Side-chain choices in a minibinder against a Paenibacillus exonuclease domain-containing protein

A loop methionine, nestled against aromatic side chains of the binder, is the most distinctive residue of this site, which also takes in neighboring strands and helices. The target is an exonuclease domain-containing protein from Paenibacillus, and the binder is a 64-residue minibinder.

Target sequence: MVNYIVLDLEFMCLRGRSGGDIIEIGAIKMTTNEANQGIIMTDLFHSYVKPERNPKVNAMTTALTGITQEDVDGASGFKDILSAFTNWIGDEPYYFIAWGPDDKYQLVRHCRERDLSLSWLMNYNDLQLQFTMLHGENSGNRFGLKRALEHLNLVFMGRPHQALDDALNTGRIFAHVYPKLTLTNNNAAEEPLYTSELVYSSGSGEEKNMPFSDLANMLGMVL

Starting binder: MKLDEKDFFWAIFERPDEDDPDDVYYVLAVKHKATGKVVELIFIRVAPSVIEKLKKHGKEVLKQ

Co-folded model of the target and the binder:
């Protein structure tokens, strides 16, 4: 049995940009059922994460995410939440499914800053990229989550930038396009991209020869 | 027509199995607030074991 872990993270906004500390994690666990040829949601994970580097939740973060100081004050730090999350993932083979590359980049950064293992961060697949390749004609113009749902004649449900609702909406898209996806096996602990210049967030000469979406992924930029 | 997410909400519908009326299954669904009309999500069933977690996150369980 293979599990599909549909993941979304929310972040502290710093200097007008998202990409600070992780402050919320939402995930749903899904599997396929060959008997009825459908997708089954079998579990969910939701938690706030106490920001460690800048513990005060600023007004911009709350305006974007709805997350308040009270929400994070009762939460554990990243190390404890990651341990709970990886225990929740379990021992079955799995793929991560996420809307865009940023959640992978931020998980790598958070783990490396804390000397935490990356061996669990495997089989991460960017559904935004694959959806855009399947349905878009504009290289470099990626579908936002809401536009992708509208393309499928679905309504975005719940609150935008709430991790569990965004994961649920990503899972709806996954269920519609699953037969057309080509999922890759990978491991962040073993990828040369994450063992070199990406950790420093500096410009690299290699980005000039890549599609914009690949360049943004290498630089850790969020579009 | 552009649909506004505030007009809809998440629901979990308990439905009878047409082949075995003593069995039920669950689907994650969308319900229009003003009309009560239901739009079901194709190929997304909900395992019984997760229903209580979904309720804690504001997703209602409704019967048909």

All the structures and outcomes below come from computation, and none has been measured in an experiment.

That methionine is the target's M157, and the binder starts with F8, W10 and V30 against it. A binder loop runs along target residues I39 to M41, and the helix that follows lies across the target's T42, D43 and L44. Each round modifies the best design so far, called the reference, and is judged against it.

Round 1 makes H57K in the binder's helix, where the histidine rests against the target's H46 and L164. With H57K, the binder is predicted to grip the target less well. The variant cannot be placed reliably, so its contacts are unknown. A flat ring may suit this patch better than a flexible lysine does. The starting design remains the reference.

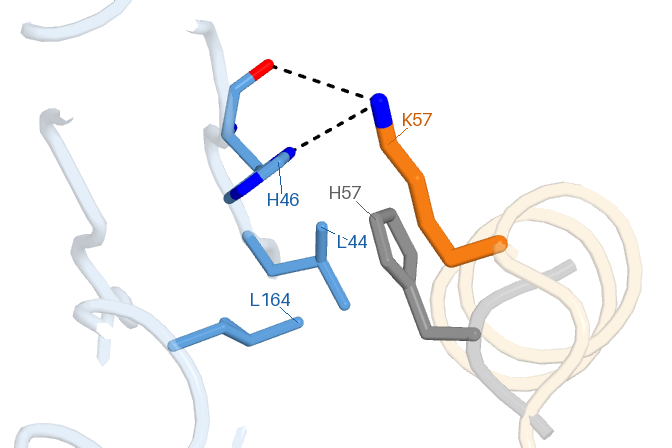
H57K beside target residues L44, H46 and L164, with the old side chain in gray, the new one in orange and the target's residues in blue. Throughout, dashed lines are the polar contacts of just the one model drawn; the text counts only contacts that most of the models share.

Round 2 tries R45N in the binder's loop. The arginine makes backbone-to-backbone hydrogen bonds with the target's I39 and M41 and lies against its I40. The computed consequence is that binding worsens sharply, and no trustworthy bound arrangement emerges. Asparagine has the same backbone groups, so the likely loss is the long side chain, which can cover I40 and is more inclined to an extended backbone. R45 stays.

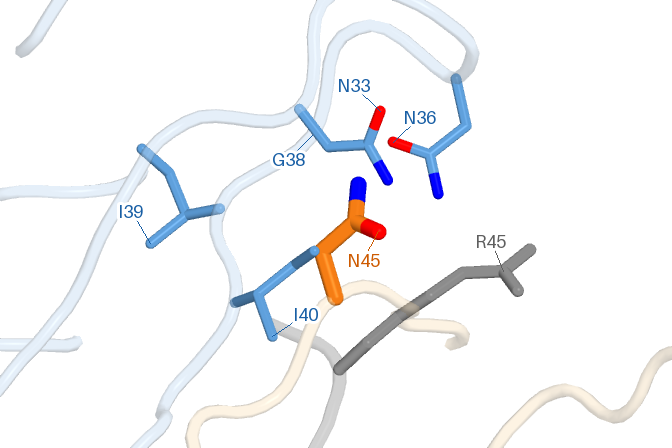
R45N, overlaid on the reference pose, with target residues including G38, I39 and I40.

In round 3 the substitution is L54K, at a helix position that contacts the target's M41 and L44. For the L54K variant, modelled binding deteriorates badly. The binder finds no convincing position on the target, plausibly because a charged amine is costly to bury against methionine and leucine. The leucine is kept.

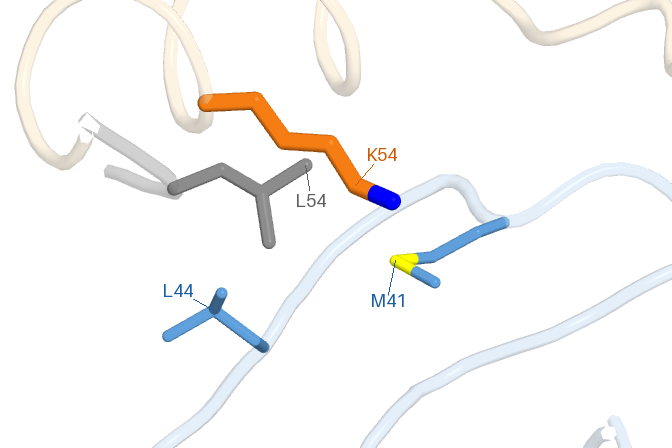
L54K, overlaid on the reference pose, with target residues M41 and L44.

Round 4 makes F9E on the binder's first strand, where the phenylalanine only grazes the target's M157. F9E is predicted to strengthen binding. The glutamate is just as marginal to M157, so the contacts do not explain the gain, though a polar group may simply sit more comfortably at the fringe of the interface. F9E enters the reference.

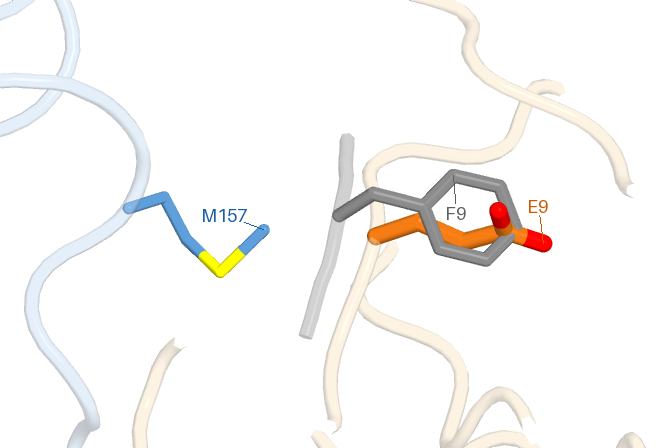
F9E with target residue M157.

Round 5 brings F43K to the binder's loop. The phenylalanine had a backbone hydrogen bond to the target's I39 in the starting model, but has no consistent target contact in the current reference. As for F43K, predicted binding improves greatly. The lysine just brushes the target's I39 and A175, which hardly accounts for so large a change. Replacing a poorly buried aromatic ring with a side chain at home in water may help the loop settle. F43K is carried forward.

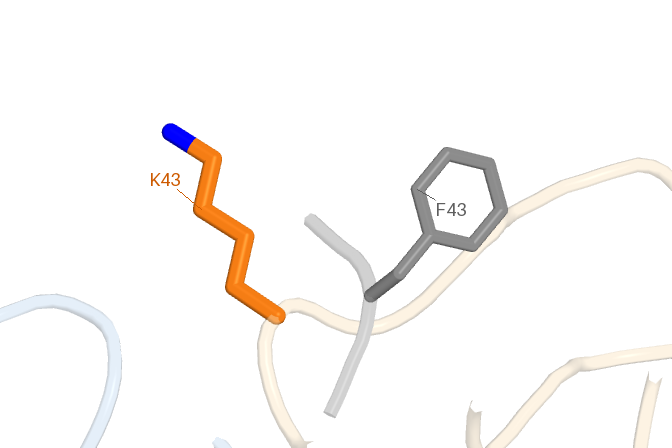
F43K, with no target residue near enough to be drawn.

Round 6 pairs K2N with H57R. The binder's K2 sits in a loop with no lasting target contact, while H57 leans on the target's H46 and L164. Together the substitutions have a roughly neutral influence on computed binding. N2 also stays clear of the target, and R57 keeps the histidine's partners, though the salt bridge from binder K59 to target D165 disappears. Arginine's flat guanidinium may imitate the ring better than lysine does, but H57R is not tested alone. Neither substitution is adopted.

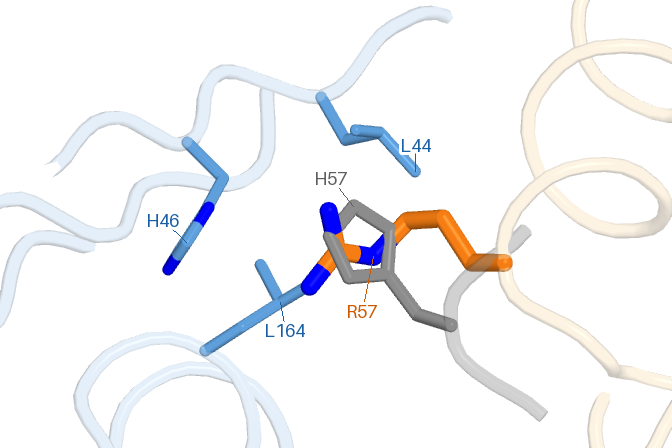
H57R with target residues L44, H46 and L164.

Round 7 tests V50Q in the binder's helix, where the valine sits against the target's T42, D43 and L44. With V50Q, the modelled grip is far weaker. The glutamine hydrogen-bonds to the backbone of T42 and L44 and still touches T42 and D43, but the binder shifts on the target. The new bonds probably cannot repay the cost of fitting a longer, polar side chain into a space suited to valine. The reference is unchanged.

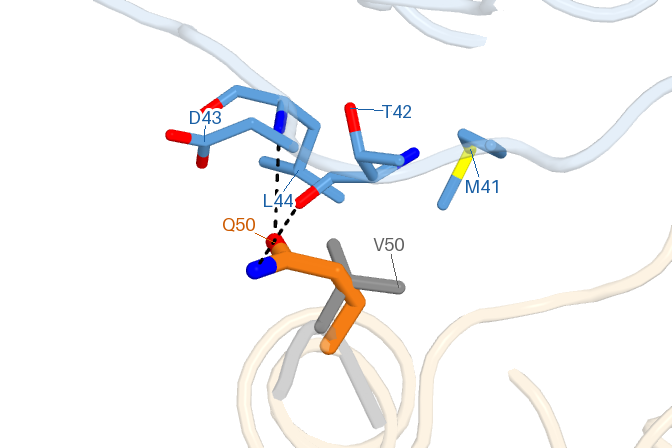
V50Q with target residues M41, T42, D43 and L44.

Round 8 makes E40L on the binder's third strand. The glutamate touches the target's L154 and forms a salt bridge with its R172. The predicted consequence is much worse binding. Leucine finds no stable partner and the binder moves, with its I42 leaving target R172 and its I44 leaving target I39 and A175. This suggests that the charge pair holds the adjoining loop in register. E40 is retained.

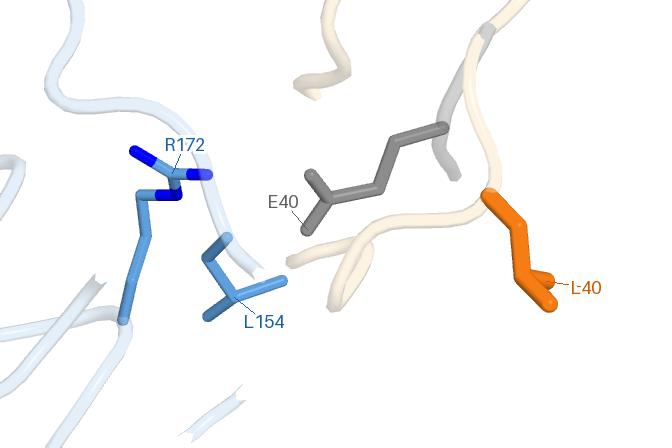
E40L with target residues L154 and R172.

Round 9 puts A47R in the loop just before the helix, where the alanine's backbone hydrogen-bonds to that of the target's M41. For the A47R variant, binding is expected to deteriorate. Arginine keeps the bond and adds contact with the target's T42, so the contacts offer no clear explanation. A small residue may fit this junction more easily, and the reference keeps its alanine.

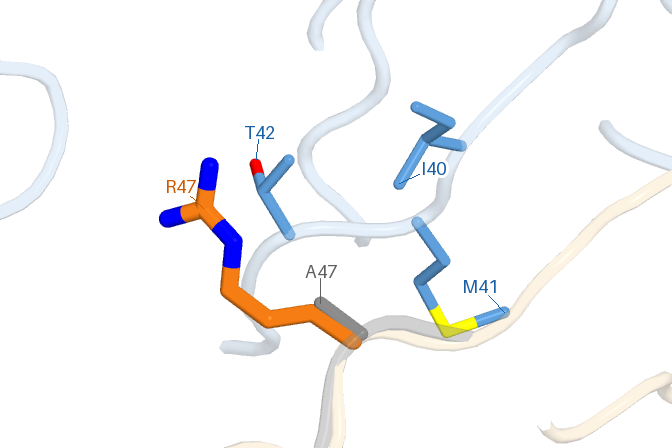
A47R with target residues I40, M41 and T42.

Round 10 combines R15L and I42E. The binder's R15, on the first strand, has no regular target contact, and its loop residue I42 lies against the target's R172. The pair is predicted to strengthen binding. L15 remains out of contact, while E42 stays against R172 and adds a salt bridge to it. Elsewhere, binder K43 meets target H176, and binder S49 and K53 gain hydrogen bonds to the target backbone at T42 and L44, respectively. The new charge pair is an appealing explanation, but the effects of the substitutions cannot be separated. Both join the reference.

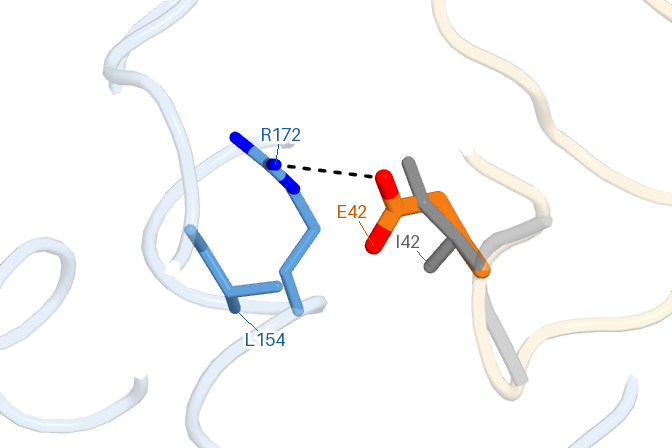
I42E with target residues L154 and R172.

Round 11 tries S49P early in the binder's helix, where the serine hydrogen-bonds to the backbone of the target's T42. In the case of S49P, modelled binding suffers. Proline makes no persistent contact, binder A47 loses target T42, and target L44 loses both its packing with binder V50 and its hydrogen bond from binder K53. The binder's E40 does gain contacts with the target's L154 and V155. Proline cannot donate a hydrogen bond, which may loosen this end of the helix from the target. S49 stays.

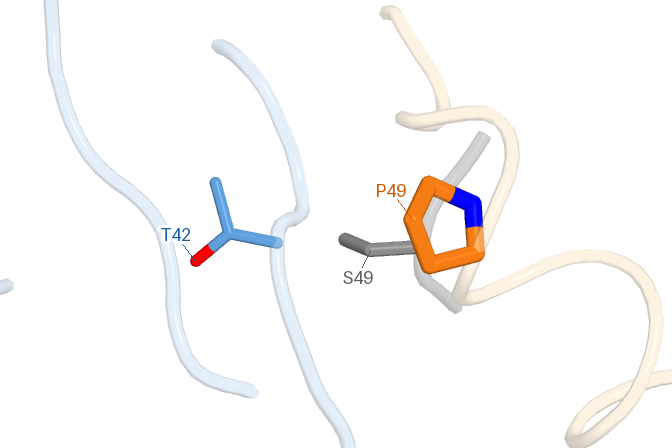
S49P with target residue T42.

Round 12 makes K43L, replacing the loop lysine that now rests on the target's H176. K43L strongly disfavors binding in the prediction, leaving no dependable complex to inspect. Both leucine and phenylalanine fare much worse than lysine here, which points to a preference for a charged or polar side chain over a greasy one. The lysine remains.

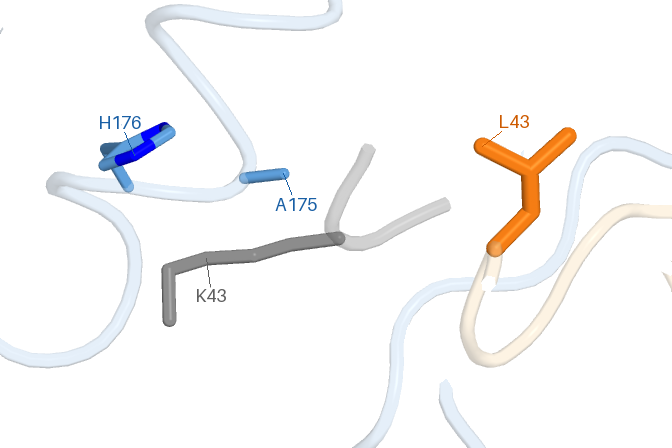
K43L, overlaid on the reference pose, with target residues A175 and H176.

Round 13 tests F13A on the binder's first strand, at a position with no sustained target contact. With F13A, the binder is predicted to hold the target better. Alanine does not engage the target either, so any benefit is presumably indirect, perhaps through the way the binder's own side chains fit together. F13A becomes part of the reference.

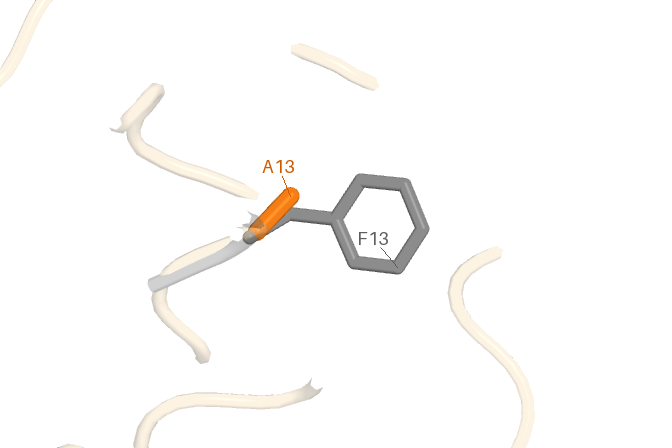
F13A, with no target residue close enough to show.

Round 14 applies V50Q to the current reference, in which the valine contacts the target's M41, T42, D43 and L44. The computed result is that binding worsens. Glutamine again bonds to the backbone of T42 and L44, but binder I44 loses target I39, and binder A47 and S49 lose their contacts with target T42. The penalty is smaller than in round 7, yet in both settings the longer side chain seems to disturb the surrounding fit. Valine is kept.

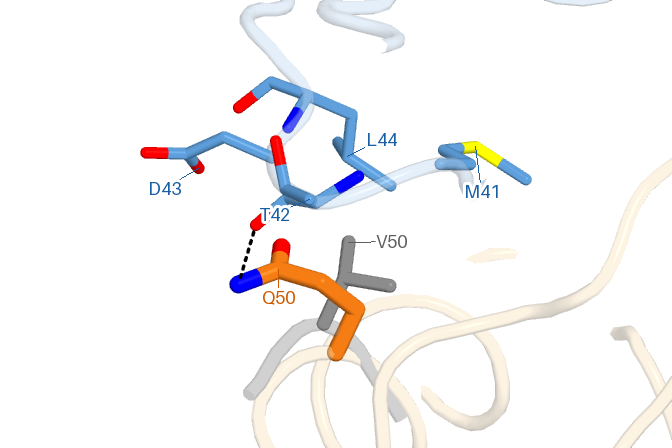
V50Q among target residues M41, T42, D43 and L44.

Round 15 makes E9I on the first strand, where the glutamate skims the target's M157. For the E9I variant, predicted binding declines. Isoleucine scarcely reaches M157 either. Binder F8 and E40 pick up target V155 and L154, respectively, while binder A47 and S49 let go of target T42 and binder V50 leaves target L44. The link to those distant changes is unclear, but glutamate outranks both hydrophobic residues tried here, consistent with a position that prefers polarity. E9 stays.

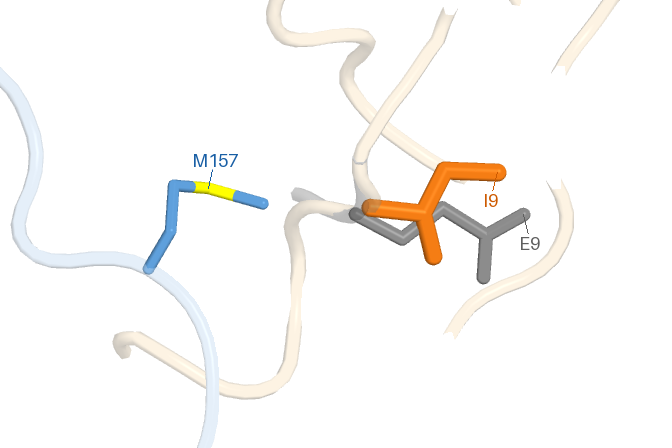
E9I with target residue M157.

Round 16 combines K53S and K59R. The binder's helix residue K53 forms a salt bridge with the target's D43, and both lies on its L44 and hydrogen-bonds to that residue's backbone. In the following loop, K59 pairs with the target's D165. The combination is predicted to weaken binding. S53 retains only the packing against L44, R59 preserves the D165 bridge, and binder V50 loses target M41. Serine's short reach and lack of charge are the likelier cause, although neither substitution is tested alone. Both lysines remain.

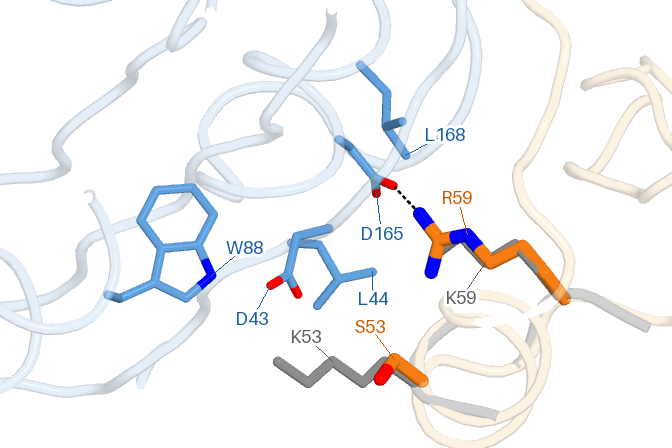
K53S and K59R with target residues including D43, L44 and D165.

Round 17 tries A47P, where the loop alanine shares a backbone hydrogen bond with the target's M41 and touches its T42. When it comes to A47P, computed binding suffers severely. Proline makes only glancing contact with the target's I40 and M41. Binder K43, S49 and V50 lose target H176, T42 and D43, respectively, while binder F8 and E40 gain contacts around target V155. Proline has no backbone NH and restricts the chain's shape, which probably breaks the pairing with M41 and would explain why it costs more than arginine. A47 is retained.

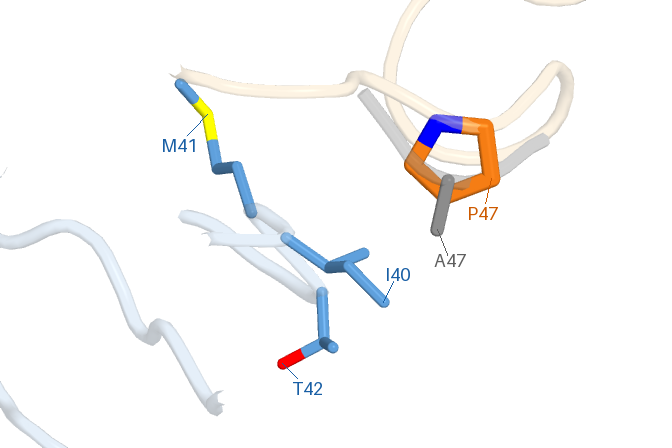
A47P with target residues I40, M41 and T42.

Round 18 makes V50R, at the helix valine seated on target residues M41 through L44. V50R heavily disfavors modelled binding, and the variant has no credible docked position. As with glutamine, the likely problem is a long, polar side chain in a tight space, here with a charge to bury as well. The reference stands.

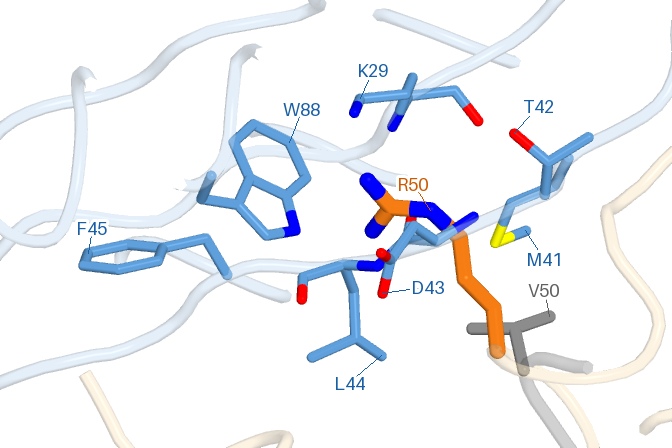
V50R, overlaid on the reference pose, with target residues including M41, T42, D43 and L44.

The best design of the series is the round 13 variant, carrying F9E, F13A, R15L, I42E and F43K. It is predicted to bind far better than the start, and its interface is modelled with confidence.

Final binder: MKLDEKDFEWAIAELPDEDDPDDVYYVLAVKHKATGKVVELEKIRVAPSVIEKLKKHGKEVLKQ

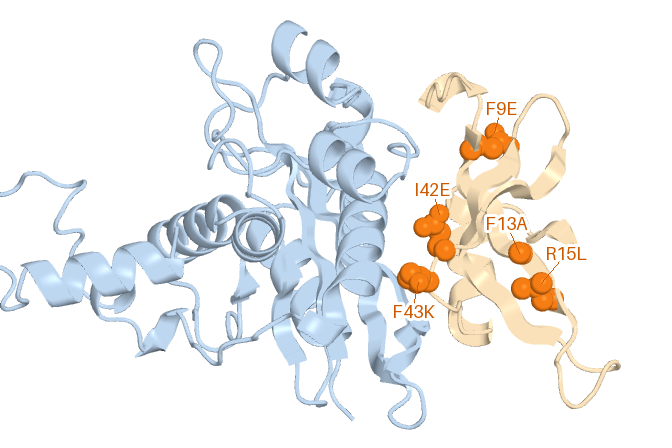
The whole final complex, with the target in pale blue, the binder in pale orange and the side chains that differ from the start as orange spheres.

The predictions favor a binder that pairs its backbone with the target's I39 and M41, using a long side chain at binder position 45 and a small one at 47. In the binder's helix, they favor compact, hydrophobic V50 and nonpolar L54 over the target's M41 and L44, supported by a hydrogen-bond donor at 49 and probably a long, positive side chain at 53. Histidine suits position 57, and arginine may be tolerated.

Facing the target's R172, the models prefer an acid at binder position 40 and possibly another at 42. The binder's F8, W10 and V30 cover target M157, and its I44 sits among target M30, I39, M41 and A175, though none of these binder positions is varied. Outside the core of the interface, the preferred binder residues are glutamate at 9, lysine at 43 and alanine at 13. The predictions argue against hydrophobic replacements at 9, 40 and 43, long polar or charged side chains at 50 and 54, and proline at 47 or 49.